User: Which surface of the bacterial outer membrane lipoprotein Blc does this minibinder cover?

Target: MAQADYLPHQTVEGEQPLPPVAQLDVERYLGTWNQLAAIPQIFTLQCARNVQAQYGLIDATAISVINTCQTWLRRTSRIEGFALVLDTETNAQLRVEFPSVPFSAGEEVNYVVTYIDEDYTWALVGDPERSSGFVLARDKHFSREQWQEVRQIVEARGYNSWRFWTTPTTGGKPVSLPLSIF

Starting binder: DDEEQRRFLRRAGKKQGNPFPMNEEGKELVAIAFELYRESGNKMDLADVAIMGRRRYLENLRRRRR

Here is the predicted structure of the unmutated complex.
Amino acid sequence: MAQADYLPHQTVEGEQPLPPVAQLDVERYLGTWNQLAAIPQIFTLQCARNVQAQYGLIDATAISVINTCQTWLRRTSRIEGFALVLDTETNAQLRVEFPSVPFSAGEEVNYVVTYIDEDYTWALVGDPERSSGFVLARDKHFSREQWQEVRQIVEARGYNSWRFWTTPTTGGKPVSLPLSIF
Amino acid sequence: DDEEQRRFLRRAGKKQGNPFPMNEEGKELVAIAFELYRESGNKMDLADVAIMGRRRYLENLRRRRR
């Protein structure tokens, strides 16, 4: 009881960056992902539900990115960008840019795949300082046991789980709830 | 003022790897978020600014339904 139900949610281990997975298979990572949870961010606030990312291959180190969502006014919002693989040893540290939002331009890693399951069914992504974080899944829902696993992994990667909120998704959770309730 | 807003946007955009466009809804939400950030003395955590900004935006939408 004592050791299993005790995690220091607010402890950040030193200044270590968010670690990438040892190896990301880029081709298996391509396709459509549903965002089922995320830390709220200014440039995603327009999205009421159904946040998706679609990844395609441009070349050996470049990935096309399309993000879509439904807004509070029931419109479809869409943006195109690209991701550059900056760390070819892991393929899990990338620079994602969106030309139509010039404030996203830069040279440093801003997209770290810090967890992905063996079957590539869900992943945890963030930036090195953990200012952002989001949970991507192939399905539109998780079971309660899967949500508990997601929370545990988010916490193991050094995040405070109360900062993550579920993303309303048709066929999944219809409302936004803090991850810490699981 | 304008420079302060540009600095805010650079900070928010630099840390956001999954943004959406500055359309009409996006611009309104950013404006609300920036005002909240300024009111905090530029000290509030950006995730908290986002949560509070969303709430204020939704209240604004409800008032428009009048």
């Amino acid at each position: 009881m004592a050791q299993a139900d005790y995690l220091p949610h607010q402890t950040v281990e030193g200044e270590q960056p968010l670690p990438p997975v040892a190896q990301l298979d880029v081709e298996r990572y391509l396709g459509t992902w549903n965002q089922l949870a995320a830390i709220p961010q200014i440039f995603t606030l327009q999205c009421a539900r159904n946040v998706q990312a679609q990844y395609g291959l441009i070349d050996a180190t470049a990935i096309s990115v399309i993000n879509t969502c439904q807004t509070w006014l029931r419109r479809t919002s869409r943006i195109e960008g690209f991701a550059l693989v900056l760390d070819t040893e892991t393929n899990a540290q990338l620079r994602v840019e969106f030309p139509s939002v010039p404030f996203s331009a830069g040279e440093e890693v801003n997209y770290v795949v810090t967890y992905i399951d063996e079957d590539y069914t869900w992943a945890l992504v963030g930036d090195p300082e953990r200012s952002s974080g989001f949970v991507l899944a192939r399905d539109k829902h998780f079971s309660r046991e899967q949500w508990q696993e997601v929370r545990q992994i988010v916490e193991a990667r050094g995040y405070n789980s109360w900062r993550f909120w579920t993303t309303p998704t048709t066929g999944g959770k219809p409302v936004s709830l803090p991850l810490s309730i699981f | 003022d304008d420079e302060e807003q540009r600095r805010f946007l650079r900070r928010a955009g630099k840390k956001q790897g999954n943004p959406f466009p500055m359309n009409e809804e996006g611009k309104e939400l950013v404006a609300i978020a920036f005002e909240l950030y300024r009111e905090s003395g530029n000290k509030m955590d950006l995730a908290d600014v986002a949560i509070m900004g969303r709430r204020r935006y939704l209240e604004n939408l409800r008032r428009r339904r009048r």

Model: Mostly loops, especially the target's stretch from Pro40 to Cys47, along with Trp72, Leu73, Phe103 and neighboring strands. The binder meets them with three helices and the loop joining the first two. All structures and binding effects here are model predictions, untested by experiment.

Substitutions are in the binder, and three-letter residues are the target's unless marked otherwise. Each variant is compared with the parent, the best design so far.

User: What about leucine 29 to alanine with tyrosine 57 to glutamate? The leucine rests on Leu45 and Gln46, the tyrosine on Trp72.

Model: The pair is predicted to be harmful. Alanine loses Gln46, and glutamate still meets Trp72 but probably suits its ring less well.

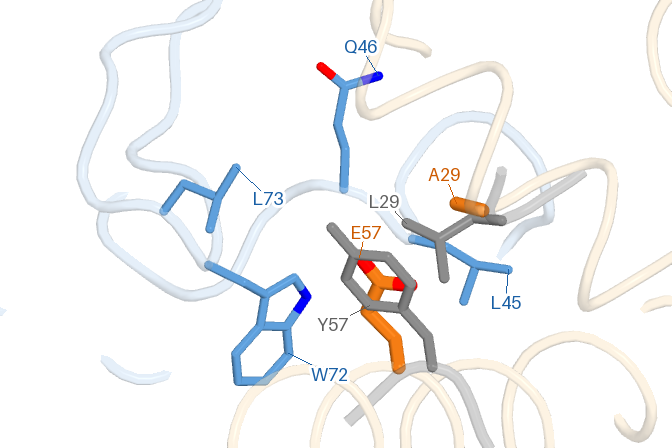
Leucine 29 to alanine and tyrosine 57 to glutamate near Leu45, Gln46 and Trp72, with old side chains gray, new ones orange and target residues blue. In every panel, a dashed line is a polar contact in that particular model; the text follows the consensus of the predictions, so the two can differ.

User: Glutamate 25 to glutamine, with alanine 50 to leucine? The glutamate hydrogen-bonds to Thr71 and Leu73's backbone; the alanine touches Pro40, Gln41 and Leu45.

Model: This variant is far less likely to bind, by the model. Glutamine loses both bonds, while leucine adds Ile42 but may crowd the loop. Either could be responsible.

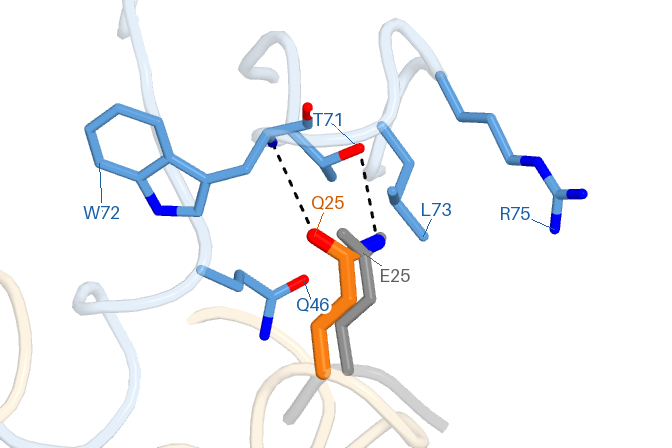
Glutamate 25 to glutamine beside Thr71 and Leu73.

User: Asparagine 18 to alanine, with leucine 46 to arginine? The asparagine hydrogen-bonds to Gln35 and Asn67; the leucine grazes Ile42.

Model: Together they are predicted to destabilize the complex. Arginine finds no steady partner, and alanine cannot make those hydrogen bonds, the likelier cost.

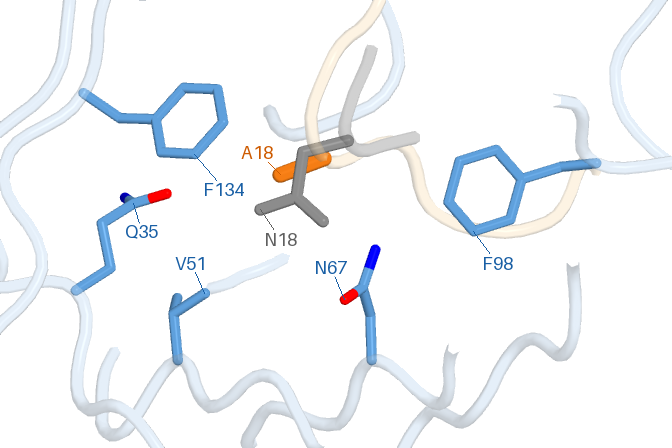
Asparagine 18 to alanine near Gln35, Asn67 and Phe134.

User: Alanine 47 to proline, with isoleucine 51 to lysine? The alanine skims Ile39, Pro40 and Arg163; the isoleucine lies on Pro40.

Model: They are predicted to be tolerated, without gain, so the parent stays. Proline meets Ile39, and lysine touches Pro40 and Trp165, its hydrocarbon stem perhaps replacing isoleucine.

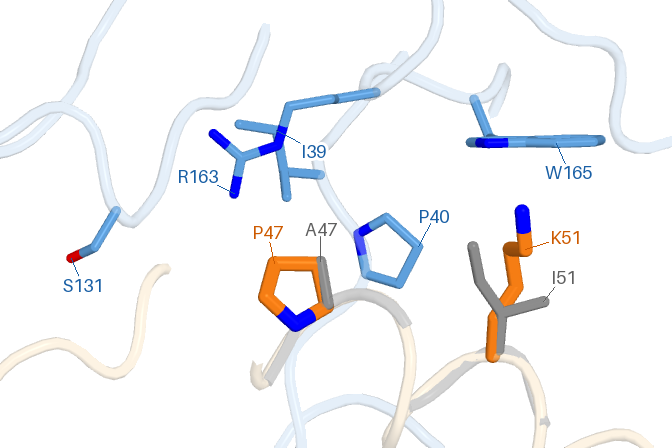
Alanine 47 to proline and isoleucine 51 to lysine near Ile39, Pro40 and Trp165.

User: Glutamate 25 to methionine, with isoleucine 51 to valine, at the Thr71 and Pro40 contacts?

Model: The predicted effect is harmless, leaving the parent in place. Valine keeps Pro40. Methionine lies against Gln46, Thr71, Trp72 and Leu73, so packing may compensate for the lost hydrogen bonds.

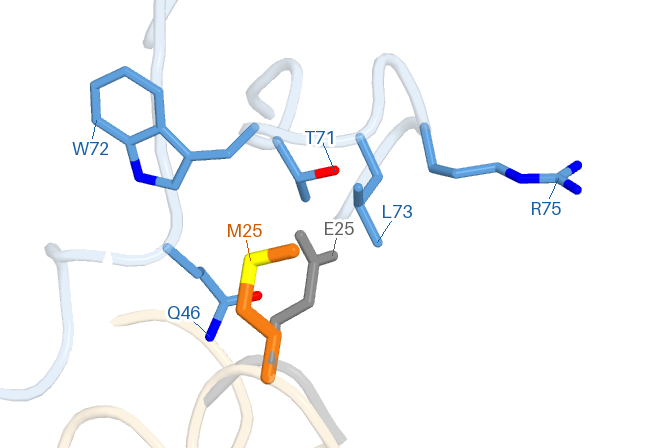
Glutamate 25 to methionine among Gln46, Thr71, Trp72 and Leu73.

User: Lysine 14 to glutamate, with tyrosine 57 to methionine? The lysine brushes Phe103, and the tyrosine covers Trp72.

Model: This one is inferior by the score. Glutamate only grazes the target, and methionine keeps Trp72. Both replacements of the tyrosine accompany setbacks, suggesting that a ring fits there.

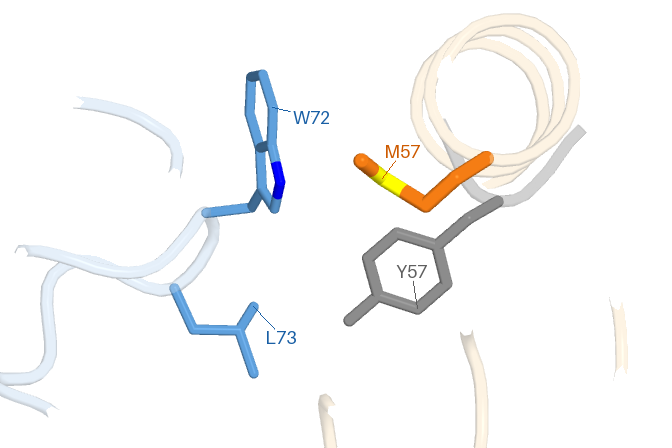
Tyrosine 57 to methionine beside Trp72 and Leu73.

User: Glutamine 16 to aspartate, with glycine 26 to alanine? The glutamine touches Gln41; the glycine hardly reaches Gln46.

Model: The variant is more likely to bind, by the model, and becomes the parent. Aspartate keeps Gln41, while alanine settles on Gln46 and may steady the second helix. Binder Lys15 gains a salt bridge to Glu129, but so it does in several rejected variants.

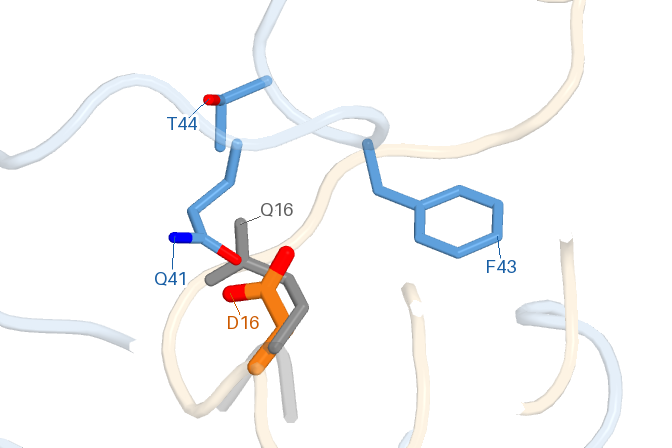
Glutamine 16 to aspartate near Gln41, Phe43 and Thr44.

User: Alanine 12 to lysine, alanine 50 to arginine and leucine 58 to arginine? These contact Ile42 and Phe43, the Pro40 region, and Trp72, respectively.

Model: The trio is predicted to be damaging. Lysine keeps both partners, but position 50 retains only Leu45 and position 58 loses Trp72. Long charged side chains probably suit these nonpolar patches poorly.

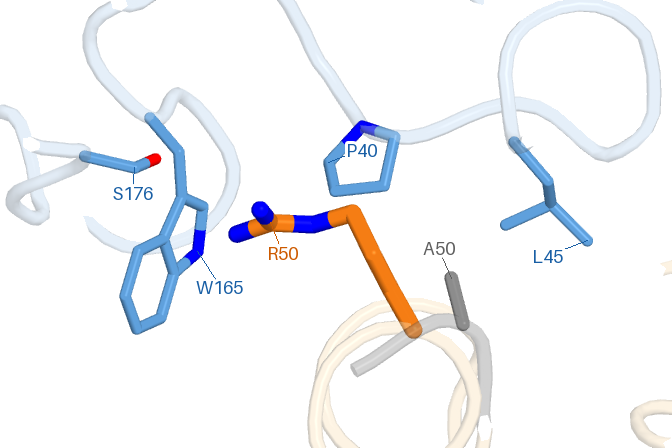
Alanine 50 to arginine near Pro40 and Leu45, with the old binder laid onto the new pose.

User: Arginine 10 to histidine, phenylalanine 20 to glycine and alanine 33 to leucine? The arginine touches Phe103, the phenylalanine nestles among Thr44, Cys47, Val51 and Asn67, and the alanine skims Ile42.

Model: They are predicted to destabilize the complex severely, and no reliable arrangement emerges. Removing the well-enclosed ring is the likeliest cause, though it is not tested alone.

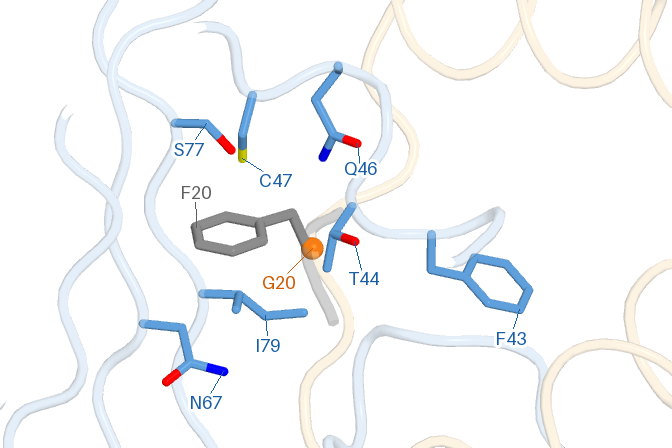
Phenylalanine 20 to glycine among Thr44, Cys47, Asn67 and Ser77.

User: Phenylalanine 8 to tyrosine, lysine 14 to methionine and alanine 50 to valine? In this parent they contact Ile42, Glu108 and the Pro40 region, respectively.

Model: The result is far inferior by the score. Tyrosine keeps Ile42, methionine gives up a salt bridge to Glu108, and valine loses Gln41. Enlarging position 50 is again suspect.

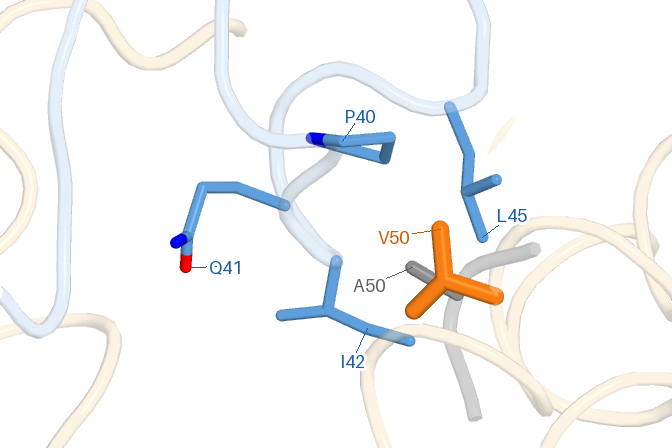
Alanine 50 to valine beside Pro40, Gln41 and Leu45.

User: Alanine 47 to leucine, with isoleucine 51 to phenylalanine? The alanine lightly touches Pro40 and Arg163; the isoleucine now meets Pro40 and Trp165.

Model: A harmful effect is predicted. Phenylalanine keeps both partners, and leucine reaches Pro40, Trp162 and Arg163. Binder Asp45 loses its salt bridge to Arg163, however, possibly because of the added bulk.

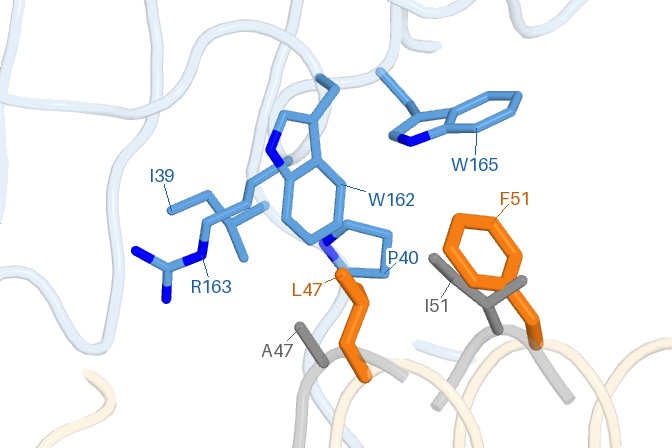
Alanine 47 to leucine and isoleucine 51 to phenylalanine near Pro40, Arg163 and Trp165.

User: Glutamate 25 to lysine, with leucine 58 to tyrosine? The glutamate bonds to Thr71 and Leu73; the leucine leans on Trp72.

Model: Binding becomes much less likely, by the model, which cannot place the binder with confidence. Lysine cannot accept hydrogen bonds, but neither does the tolerated methionine here, so positive charge or the bulkier tyrosine may be to blame.

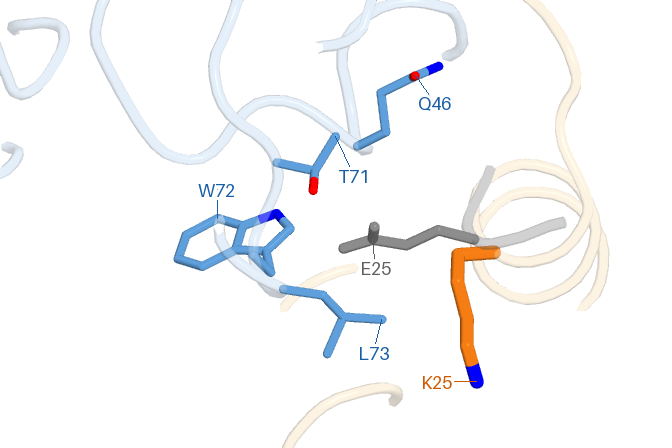
Glutamate 25 to lysine beside Thr71, Trp72 and Leu73.

User: Glycine 13 to alanine, glycine 17 to serine and glycine 53 to alanine? The first grazes Phe43, the second Val96, Asn110 and Tyr111, and the third has no steady contact.

Model: These are predicted to be advantageous, and all enter the parent. Alanine 13 rests on Phe43 and Phe103, serine fits against Val96, Asn110 and Tyr111, and alanine 53 brushes Leu45. Small additions plausibly fill gaps and stiffen the backbone.

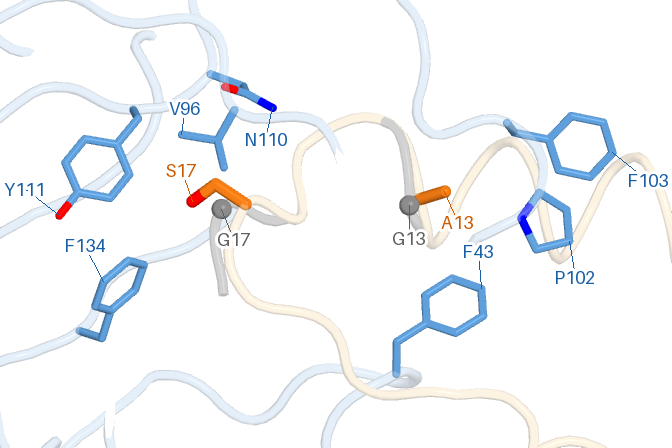
Glycine 17 to serine and glycine 13 to alanine near Phe43, Val96, Phe103 and Tyr111.

User: Asparagine 23 to aspartate, with alanine 47 to serine? The asparagine hydrogen-bonds to Gln46; the alanine skims Pro40.

Model: The pair is predicted to be helpful and is carried forward. Serine sits closer against Pro40, but aspartate loses the hydrogen bond, so the contacts do not readily explain the gain.

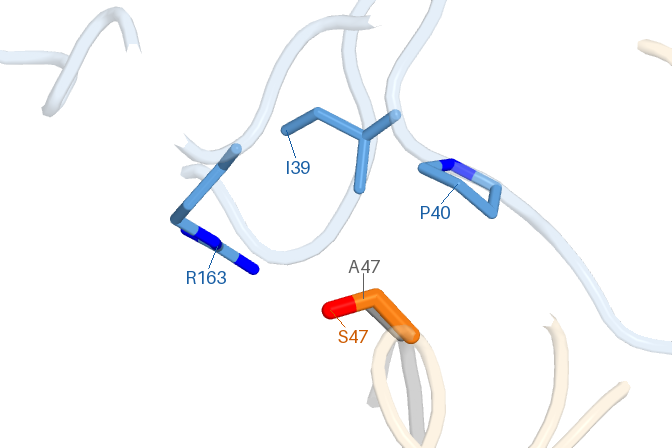
Alanine 47 to serine near Ile39, Pro40 and Arg163.

User: Phenylalanine 8 to leucine, alanine 12 to arginine and alanine 53 to leucine? The first two cover Ile42, the second also Phe43, and the third brushes Leu45.

Model: They are predicted to be very damaging. Leucine 53 presses on Leu45, but leucine 8 loses contact and arginine trades its packing for a hydrogen bond to Gln41. The first helix probably fits less well.

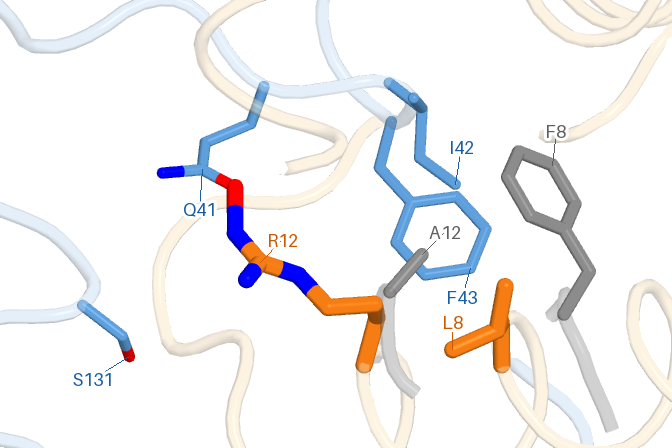
Alanine 12 to arginine and phenylalanine 8 to leucine near Gln41, Ile42 and Phe43.

User: Leucine 9 to phenylalanine, with serine 47 to arginine? The leucine contacts Phe43 and Phe103, the serine Pro40.

Model: By the score, this is inferior. Phenylalanine keeps both partners. Arginine hydrogen-bonds to Arg130's backbone but approaches Arg163, where like charges may repel.

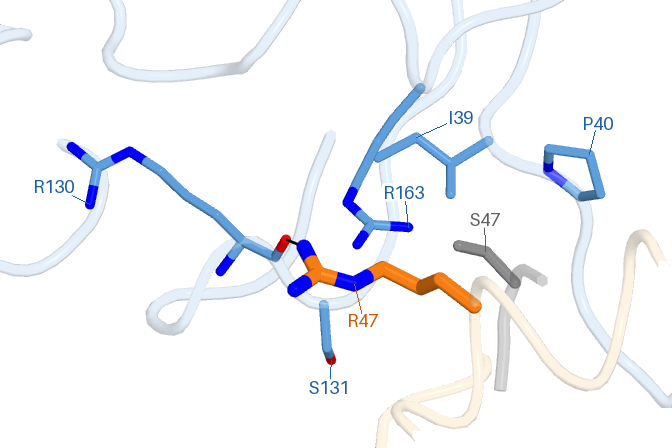
Serine 47 to arginine near Arg130, Ser131 and Arg163.

User: Aspartate 16 to phenylalanine, with alanine 50 to tyrosine? Both touch Gln41, and the alanine also Pro40.

Model: Destabilization of the complex is predicted. Phenylalanine adds Ser131 and Ser132, and tyrosine adds Ile42 and Leu45, but binder Arg6 and Leu9 leave Phe103. The rings may shift the binder.

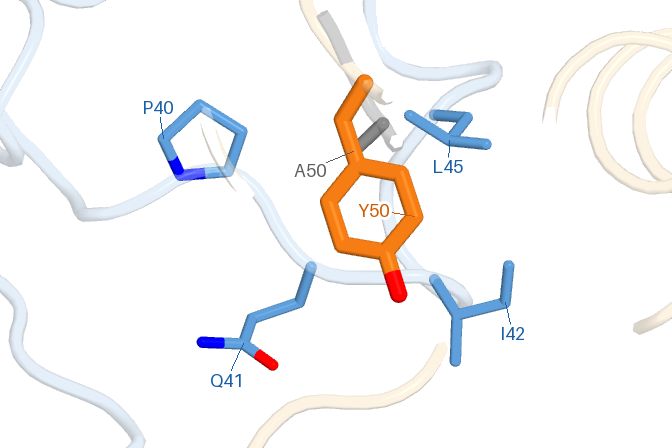
Alanine 50 to tyrosine beside Pro40, Gln41, Ile42 and Leu45.

User: Leucine 29 to methionine, with alanine 53 to valine? The leucine lies on Leu45 and Gln46; the alanine grazes Leu45.

Model: They are predicted to be strongly harmful. Methionine adds Trp72 and valine presses on Leu45, while binder Asn18 loses a backbone hydrogen bond to Thr44. Position 53 may have room for little beyond alanine.

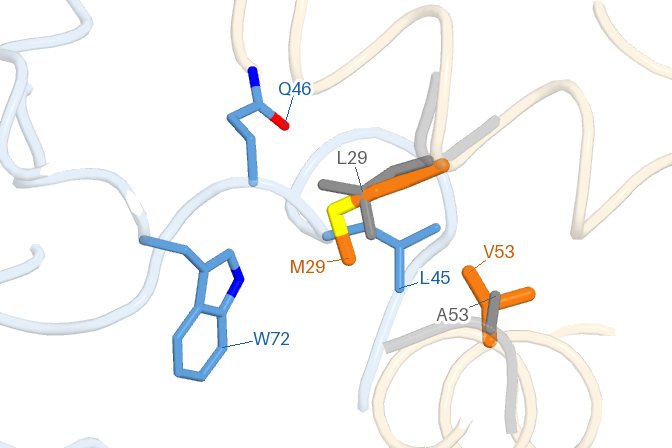
Leucine 29 to methionine and alanine 53 to valine near Leu45, Gln46 and Trp72.

User: Which design is best overall, and what does this target want?

Model: The last parent is far more likely to bind than the start, by the model, and its interface is confidently predicted. It carries binder Ala13, Asp16, Ser17, Asp23, Ala26, Ser47 and Ala53.

Final binder: DDEEQRRFLRRAAKKDSNPFPMDEEAKELVAIAFELYRESGNKMDLSDVAIMARRRYLENLRRRRR

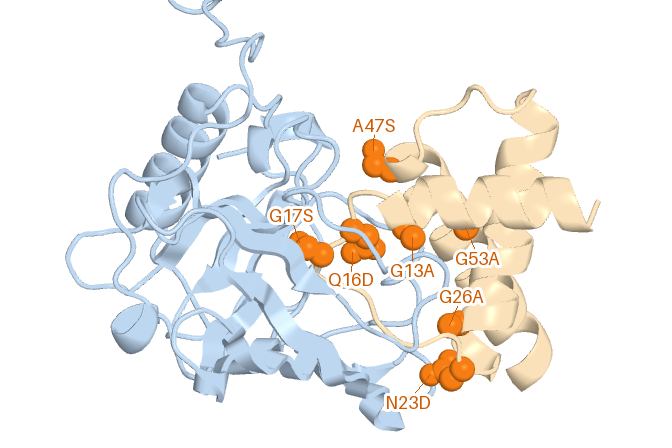
The whole final complex, with the target pale blue, the binder pale orange and side chains that differ from the start as orange spheres.

Because substitutions come in groups, individual preferences are inferences. The predictions favor a binder loop with an enclosed phenylalanine at 20 and a hydrogen-bonding asparagine at 18. They favor phenylalanine 8 and leucines 9 and 29 against the target's Ile42, Phe43 and Leu45, with tyrosine 57 and leucine 58 on Trp72. Position 25 takes glutamate or methionine, and 51 accepts isoleucine, valine or lysine.

Where the binder lies close to the target, the predictions favor small side chains: alanine at 12, 13, 26, 50 and 53, and serine at 17 and 47. They weigh against bulk at 47, 50 and 53, and against positive charge at 12, 25, 47, 50 and 58.